# Redesigning a minibinder against phosphoglycerate mutase, one substitution at a time

The target is phosphoglycerate mutase from Candidatus Magasanikbacteria; the sequence shown may be one domain of it.

Target sequence: MIYFVRHGQSEANKIGLFAGQRENSALTLQGKEQAKIAAQNIQSEIPRVDRIVYSPLQRTLETATIIAEKIGFNPDAIQIDHRVIEYDMGSLTGTPFHNISSITLTSAQGAENPKQFYNRVYSCLKELSKLQETILIVSHAGVGRMVETIKNNTAAELFYDLPAYPNGSIIKIDLSI

Starting binder, 76 residues: MEKHEILTKEEFQILFKLNKIYIEYFRKYVKAKKTNPELAEKYKQILKELKQEFKEAIEEFLGPEAAEQEFLSIFA

In silico complex, binder last:
């Protein structure tokens, strides 16, 4: 069983900036509270967590650490997986949030190739699904959009046209692969 | 008193249902775009209406001040 967790609100989220990979702000106080509430929901709905995997960014580390402590999972046993790091938005990093298409996002200078993004997320999900464990993946908005892209077999280039999950949300991933 | 700043479990579930419906119509839109432009335009209009339903739900849950950032966080 794989569950996806979007990190709590970060400082970049609060002030309305595109964060991507290159902006590495901490959780806000609200973001920390969102992580605690997510942990409470995990305790009530998920009987056992065998593994916690997180992206190598501060906002996901902080969210994963709060969840681990709250649910009684050893915080020193949480695992980095670089394949679930946020989409690299290139030159859009640190610019003010505005409504953009997948075409605009993926055409930014230095932006990650969306097929490479698809492949790294898919590779992570496929590998983790083979473990026959209950796994939490603590990751990002763009990765959540790509998870839905993979699930629904939609084009990698259009991943950003799908809605993200809210901060602190927990999604069960059905991997019929 | 104060607008609540954090979505409840029930409010998350409502947004997850809207997200699922949005994705279902997005798949229909992408498929129709290839073969039937009139049908694709109908689905595009439905997607616009669903996005507005998201905005209204978030405004109801968080109040108008907090909702703008949460809406952008979902759709931008």
């Amino acid at each position: 069983m794989i569950y996806f967790v979007r990190h709590g609100q970060s400082e970049a989220n609060k002030i309305g900036l595109f964060a991507g990979q290159r902006e590495n702000s901490a959780l806000t106080l609200q973001g920390k509270e969102q992580a605690k509430i997510a942990a409470q929901n995990i305790q009530s709905e998920i009987p056992r967590v065998d593994r916690i995997v997180y992206s190598p960014l501060q906002r996901t580390l902080e969210t994963a650490t709060i969840i681990a402590e709250k649910i009684g999972f050893n915080p020193d046993a949480i695992q980095i997986d670089h394949r679930v790091i946020e989409y690299d938005m290139g030159s859009l990093t640190g610019t003010p949030f505005h409504n953009i298409s997948s075409i605009t996002l993926t055409s930014a200078q230095g932006a990650e190739n969306p097929k490479q993004f698809y492949n790294r997320v898919y590779s992570c999900l496929k590998e983790l699904s083979k473990l026959q464990e209950t796994i939490l993946i603590v990751s990002h908005a763009g990765v959540g959009r790509m998870v839905e892209t993979i699930k629904n077999n939609t084009a990698a280039e259009l991943f950003y046209d799908l809605p993200a999950y809210p901060n602190g949300s927990i999604i069960k991933i059905d991997l019929s692969i | 008193m104060e607008k609540h700043e954090i979505l409840t479990k029930e409010e998350f579930q409502i947004l997850f249902k809207l997200n699922k419906i949005y994705i279902e119509y997005f798949r229909k839109y992408v498929k129709a775009k290839k073969t039937n432009p009139e049908l694709a335009e109908k689905y595009k209009q439905i997607l616009k209406e669903l996005k507005q339903e998201f905005k209204e739900a978030i405004e109801e849950f968080l109040g108008p001040e907090a909702a703008e950032q949460e809406f952008l966080s979902i759709f931008a």

The structures here are modelled, and the designs are ranked by predictions about their interfaces, not by measured affinities.

## E5D

The starting design is the first running best. Its E5 lies in the loop before helix 1, where its backbone hydrogen-bonds to the target's Q30. This substitution keeps the negative charge on a shorter side chain.

The design is predicted to bind about as well as the running best, which stays unchanged. D5 makes the same backbone hydrogen bond to Q30. Since the contact comes from the backbone, it probably depends little on side-chain length.

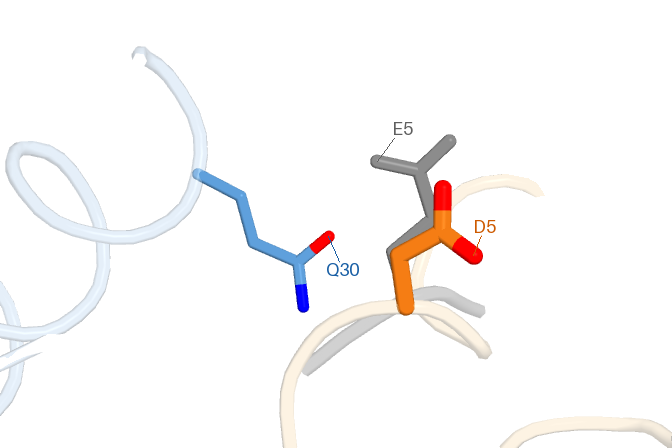
E5D beside the target's Q30, with the old side chain in gray, the new one in orange and the target's residue in blue. Here and below, any dashes link polar atoms that lie close in one sampled model; the text goes by what most predictions agree on, which may be fewer bonds.

## N19H

N19 sits on helix 1 of the binder, only grazing the target's P163, A164 and Y165. Histidine is also polar, but it is larger and carries an aromatic ring.

This design is a far better predicted binder, so H19 is carried forward. The new side chain packs against the target's E148, P163 and Y165 and hydrogen-bonds to the backbone of P163. A likely reason is that histidine is big enough to cover this surface and polar enough to bond with it.

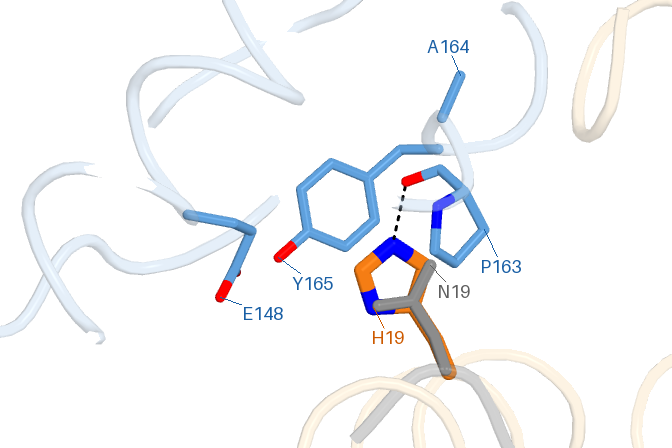
N19H beside the target's E148, P163, A164 and Y165.

## F16L

F16, also on helix 1, packs against the target's Y165, S169 and I171. Leucine stays hydrophobic but gives up the aromatic ring.

The change is expected to make no real difference, and F16 stays. L16 keeps only I171 of the three contacts. An aromatic ring therefore seems unnecessary at this position.

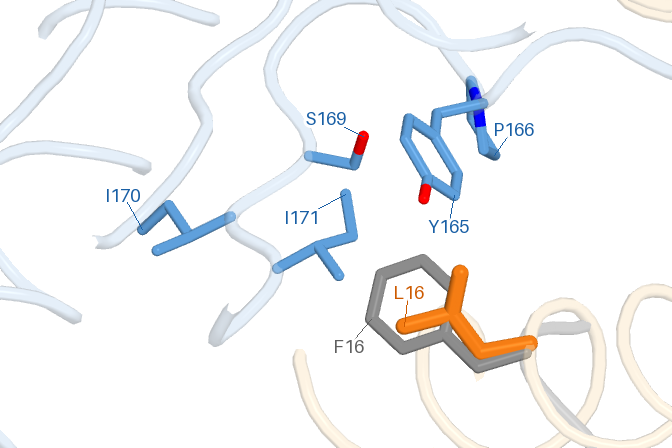
F16L beside the target's Y165, P166, S169, I170 and I171.

## F75I

F75 is near the end of helix 3, with its ring against the target's P163. Isoleucine is hydrophobic too, but branched and not aromatic.

This is a far poorer predicted binder, and the running best stands. The model no longer places the binder on the target with any assurance, so there are no new contacts to interpret. The flat ring may be what P163 needs, since isoleucine keeps the greasiness but not the shape.

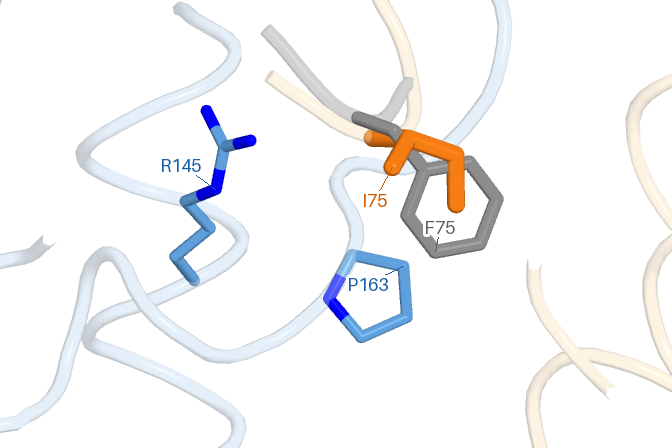
F75I beside the target's R145 and P163.

## E5L

Back at position 5, E5 now has only slight contact with the target's Q30 in the model of the running best. Leucine replaces its charge with a bulky hydrophobic group.

The substitution is expected to hurt, and E5 is kept. L5 does form a backbone hydrogen bond to Q30, but elsewhere the binder's Q69 loses its side-chain bond to the backbone of the target's K14. Leucine's greasy side chain probably gains little beside a polar glutamine.

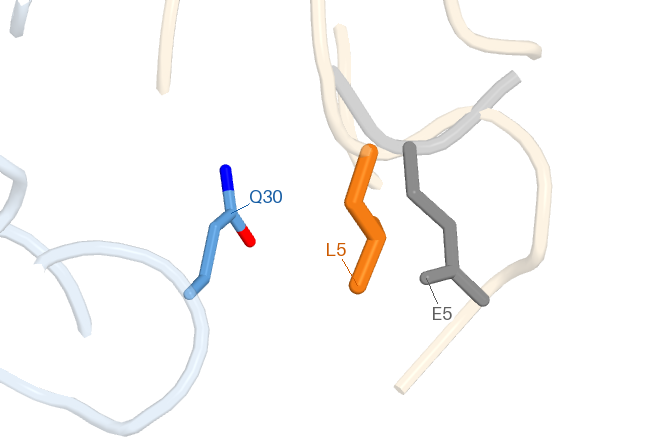
E5L beside the target's Q30.

## I23T

I23, on helix 1, packs against the target's E148 and N152. Threonine is smaller and has a hydroxyl group.

The prediction is level with the running best, which does not change. T23 touches N152 and L162 instead, and the binder's F12 picks up a contact with G168. One contact is traded for another, which may be why the smaller, more polar side chain is tolerated.

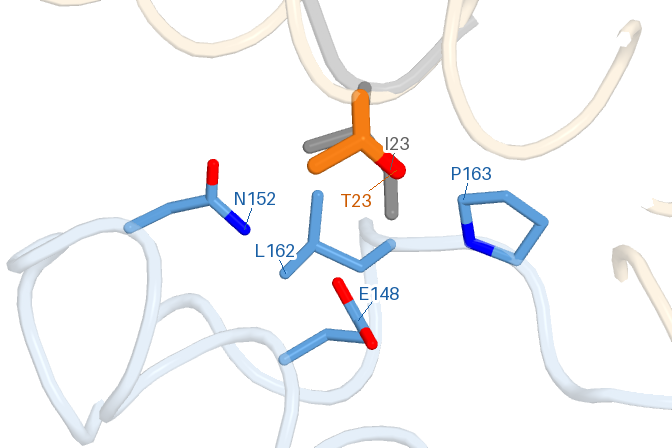
I23T beside the target's E148, N152, L162 and P163.

## E70M

E70 is on helix 3, lightly touching the target's P166 and N167. Methionine swaps its negative charge for a long, flexible hydrophobic chain.

The result is a poorer predicted binder, and E70 remains. M70 actually packs more firmly on P166, so extra hydrophobic contact is not enough here. The loss of a charged, polar group next to N167 may matter more.

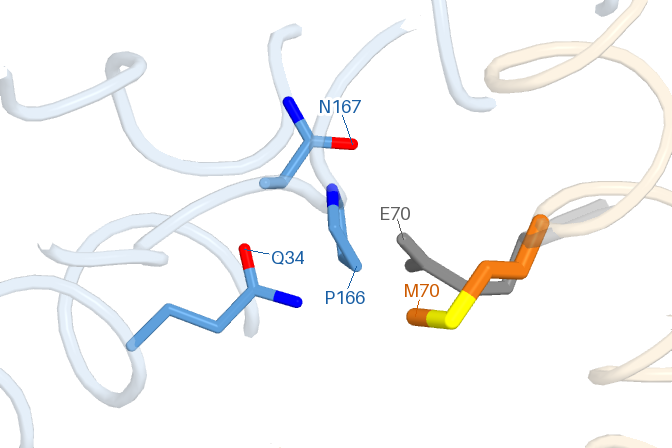
E70M beside the target's Q34, P166 and N167.

## I74V

I74, on helix 3, packs against the target's P163 and P166, while its backbone hydrogen-bonds to R145 and A164. Valine has the same branched character with one carbon fewer.

Even this small trim is expected to hurt, so I74 stays. V74 keeps every one of those contacts, though Q69 again loses its bond to the backbone of K14. The contacts at position 74 do not explain the drop; valine may simply fill the space less well.

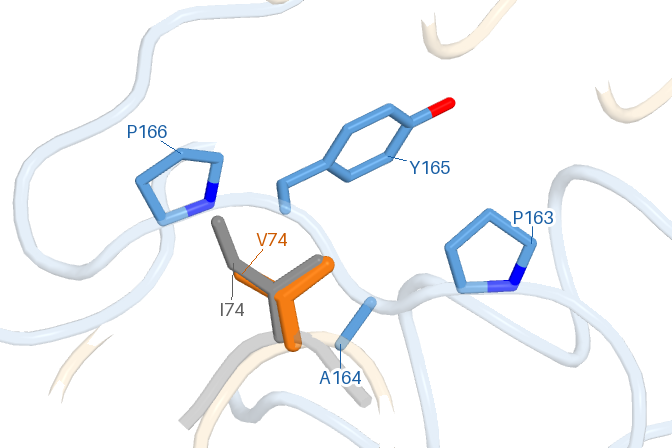
I74V beside the target's P163, A164, Y165 and P166.

## Y22W

Y22 packs its ring against the target's P163 from helix 1. Tryptophan is also aromatic, but larger, and it lacks tyrosine's hydroxyl.

The design is a far poorer predicted binder, and Y22 is retained. The modelled complex loses its credible arrangement, leaving no contacts to compare. Tryptophan may be too bulky for the space that tyrosine occupies.

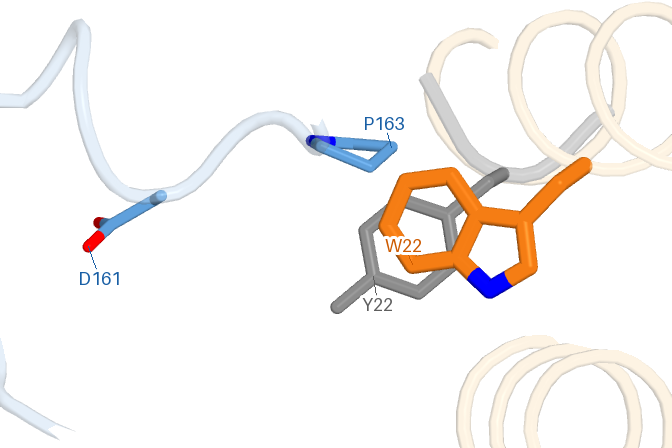
Y22W beside the target's D161 and P163.

## F16E

Position 16 comes up again, with F16 still packed against the target's Y165, S169 and I171. Glutamate puts a negative charge where the ring was.

The outcome is again roughly even, and F16 stays in the running best. E16 keeps contact with I171, F12 gains one with G168, and Q69 loses its bond to K14. Since both leucine and glutamate are tolerated, this position is probably not deeply buried.

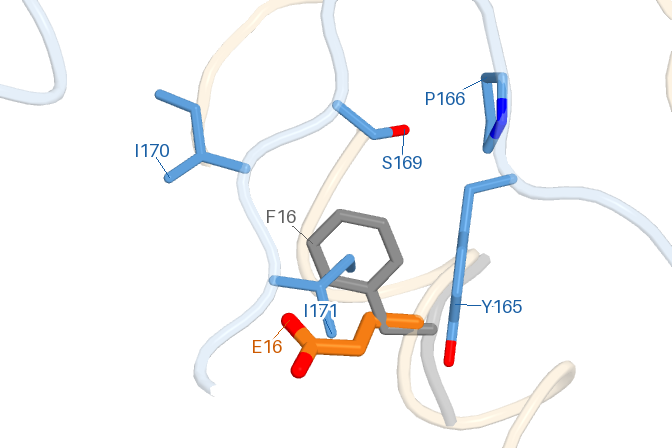
F16E beside the target's Y165, P166, S169, I170 and I171.

## F75D

F75 still has its ring against the target's P163. Aspartate is small and negatively charged.

The predicted loss is large, and the running best holds. As with isoleucine, no trustworthy placement on the target survives. Aspartate offers neither a ring nor a hydrophobic surface for the proline, which fits the earlier failure at this position.

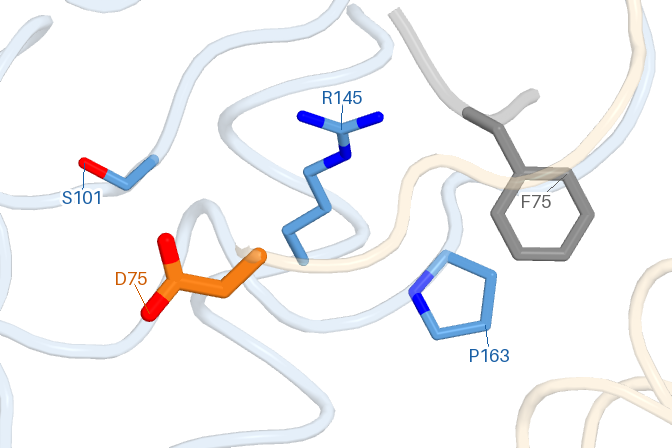
F75D, laid onto the earlier design's pose, beside the target's S101, R145 and P163.

## V30T

V30, further along helix 1, packs against the target's L158. Threonine has nearly the same shape, with a hydroxyl replacing a methyl group.

Predicted binding is essentially unchanged, and V30 is kept. T30 makes only marginal contact with L158. This contact apparently contributes little, so weakening it costs little.

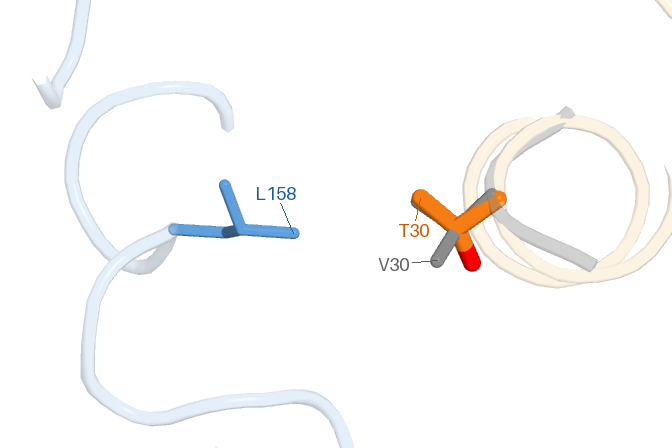
V30T beside the target's L158.

## F12Q

F12 is on helix 1, packed against the target's P166 and S169. Glutamine exchanges the aromatic ring for a polar, flexible side chain.

This is a better predicted binder, and Q12 joins H19 in the running best. Q12 keeps its contact with S169 but gives up P166, and Q69 loses its bond to K14. The listed contacts do not account for the gain, although a polar side chain may suit the polar S169.

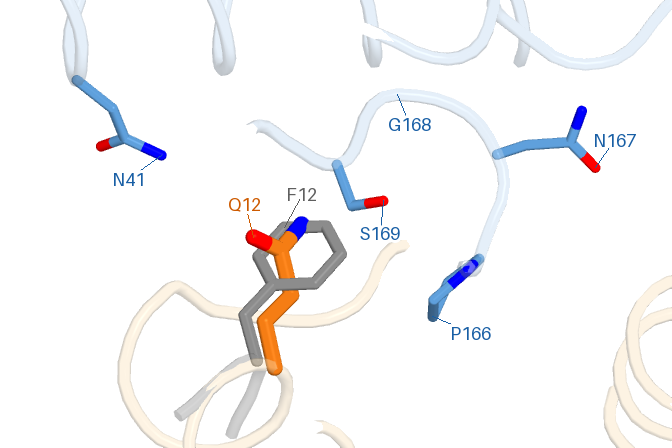
F12Q beside the target's N41, P166, N167, G168 and S169.

## K9F

K9, near the start of helix 1, packs against the target's E45 and forms a salt bridge with it. Phenylalanine replaces the positive charge with a hydrophobic ring.

The substitution is expected to hurt badly, so K9 remains. The binder shifts on the target: F9 packs against I37 and Q40, L7 and Q13 gain contacts, and E5 and I6 lose some of theirs. Losing the attraction between opposite charges is a likely cause, though the shift makes it hard to separate from the ring's bulk.

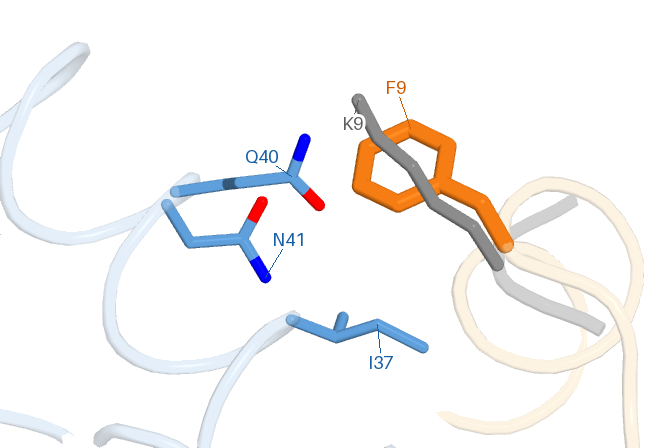
K9F beside the target's I37, Q40 and N41, with the old binder laid onto the new pose.

## E5A

E5 is once more joined to the target's Q30 through its backbone. Alanine removes nearly all of the side chain.

Prediction puts this design on a par with the running best, which is left as it was. A5 keeps the backbone bond, and Q69 regains its bond to the backbone of K14. With aspartate and alanine both tolerated, neither the charge nor the length of E5 seems essential.

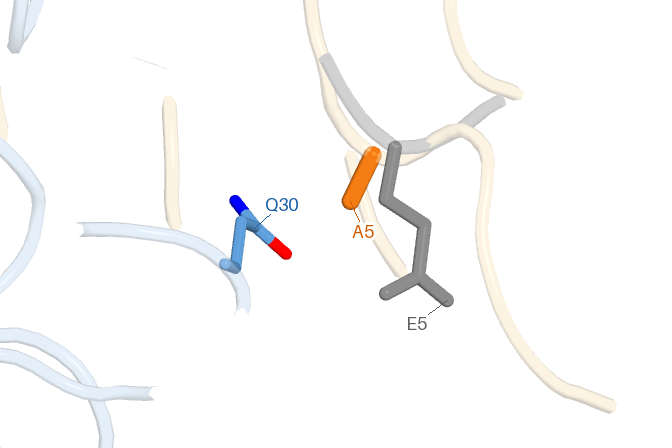
E5A beside the target's Q30.

## F16L, a second time

The substitution tried earlier returns, now with Q12 one helical turn away. F16 again packs against the target's Y165, S169 and I171.

This time the design is a better predicted binder, and L16 joins the running best. L16 packs against P166, S169 and I171. Around it, Q12 hydrogen-bonds to N41, L15 reaches P166 and Q69 bonds to Q9, while L7 loses P166. The smaller leucine may let its neighbors settle better, but only in this context: the same change was neutral beside F12.

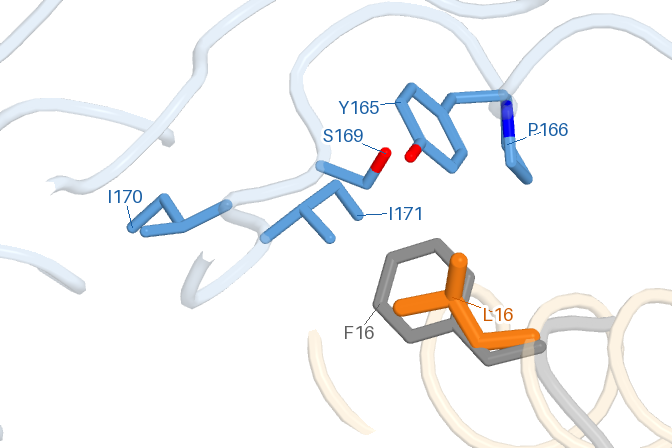
F16L beside the target's Y165, P166, S169, I170 and I171.

## I23V

I23 now packs against the target's E148 and P163. Valine is slightly smaller and equally hydrophobic.

The two designs are predicted to be about equal, so I23 stays. V23 touches N152 and L162 instead. As with threonine, contacts are exchanged rather than simply lost, so the exact side chain seems to matter little.

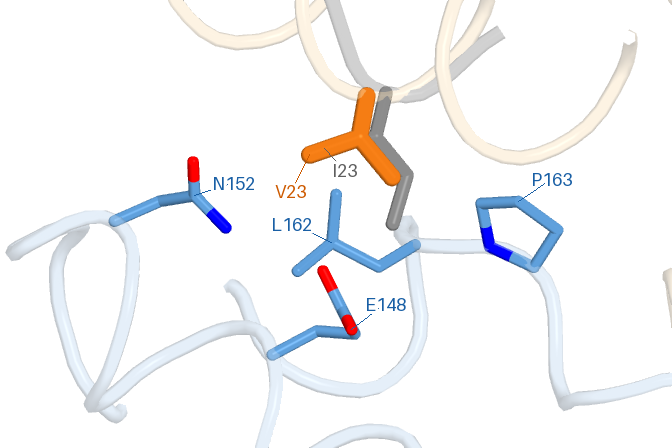
I23V beside the target's E148, N152, L162 and P163.

## The final design

The overall best carries N19H, F12Q and F16L, and is a far better predicted binder than the starting design.

Final binder: MEKHEILTKEEQQILLKLHKIYIEYFRKYVKAKKTNPELAEKYKQILKELKQEFKEAIEEFLGPEAAEQEFLSIFA

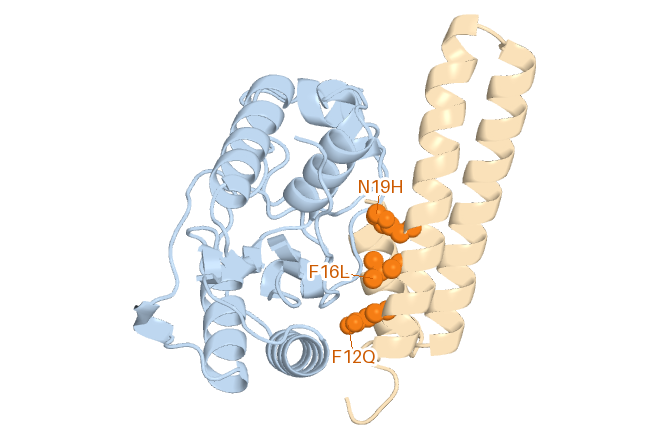
The whole final complex, with the target in pale blue, the binder in pale orange and the side chains that differ from the start as orange spheres.

## What this target wants from a binder

The predictions favor a binder that covers the target's proline-containing loop, especially P163, with well-fitted rings. F75 and Y22 both pack there: neither isoleucine nor aspartate replaces F75, and even tryptophan fails for Y22. H19 adds a ring that also hydrogen-bonds to the loop's backbone. I74 is best left at full size.

At the edge near E45, a positive charge like K9's is favored, although only phenylalanine was tried instead. Near N167, a polar, charged residue such as E70 is preferred to methionine. Glutamine at position 12 is favored over phenylalanine, and leucine at 16 helps once that glutamine is present.

Positions 5, 23 and 30 are more forgiving, but a bulky hydrophobic residue at 5 is best avoided. More broadly, added greasy contact is no guarantee of a better prediction: M70 gained contact and still ranked lower.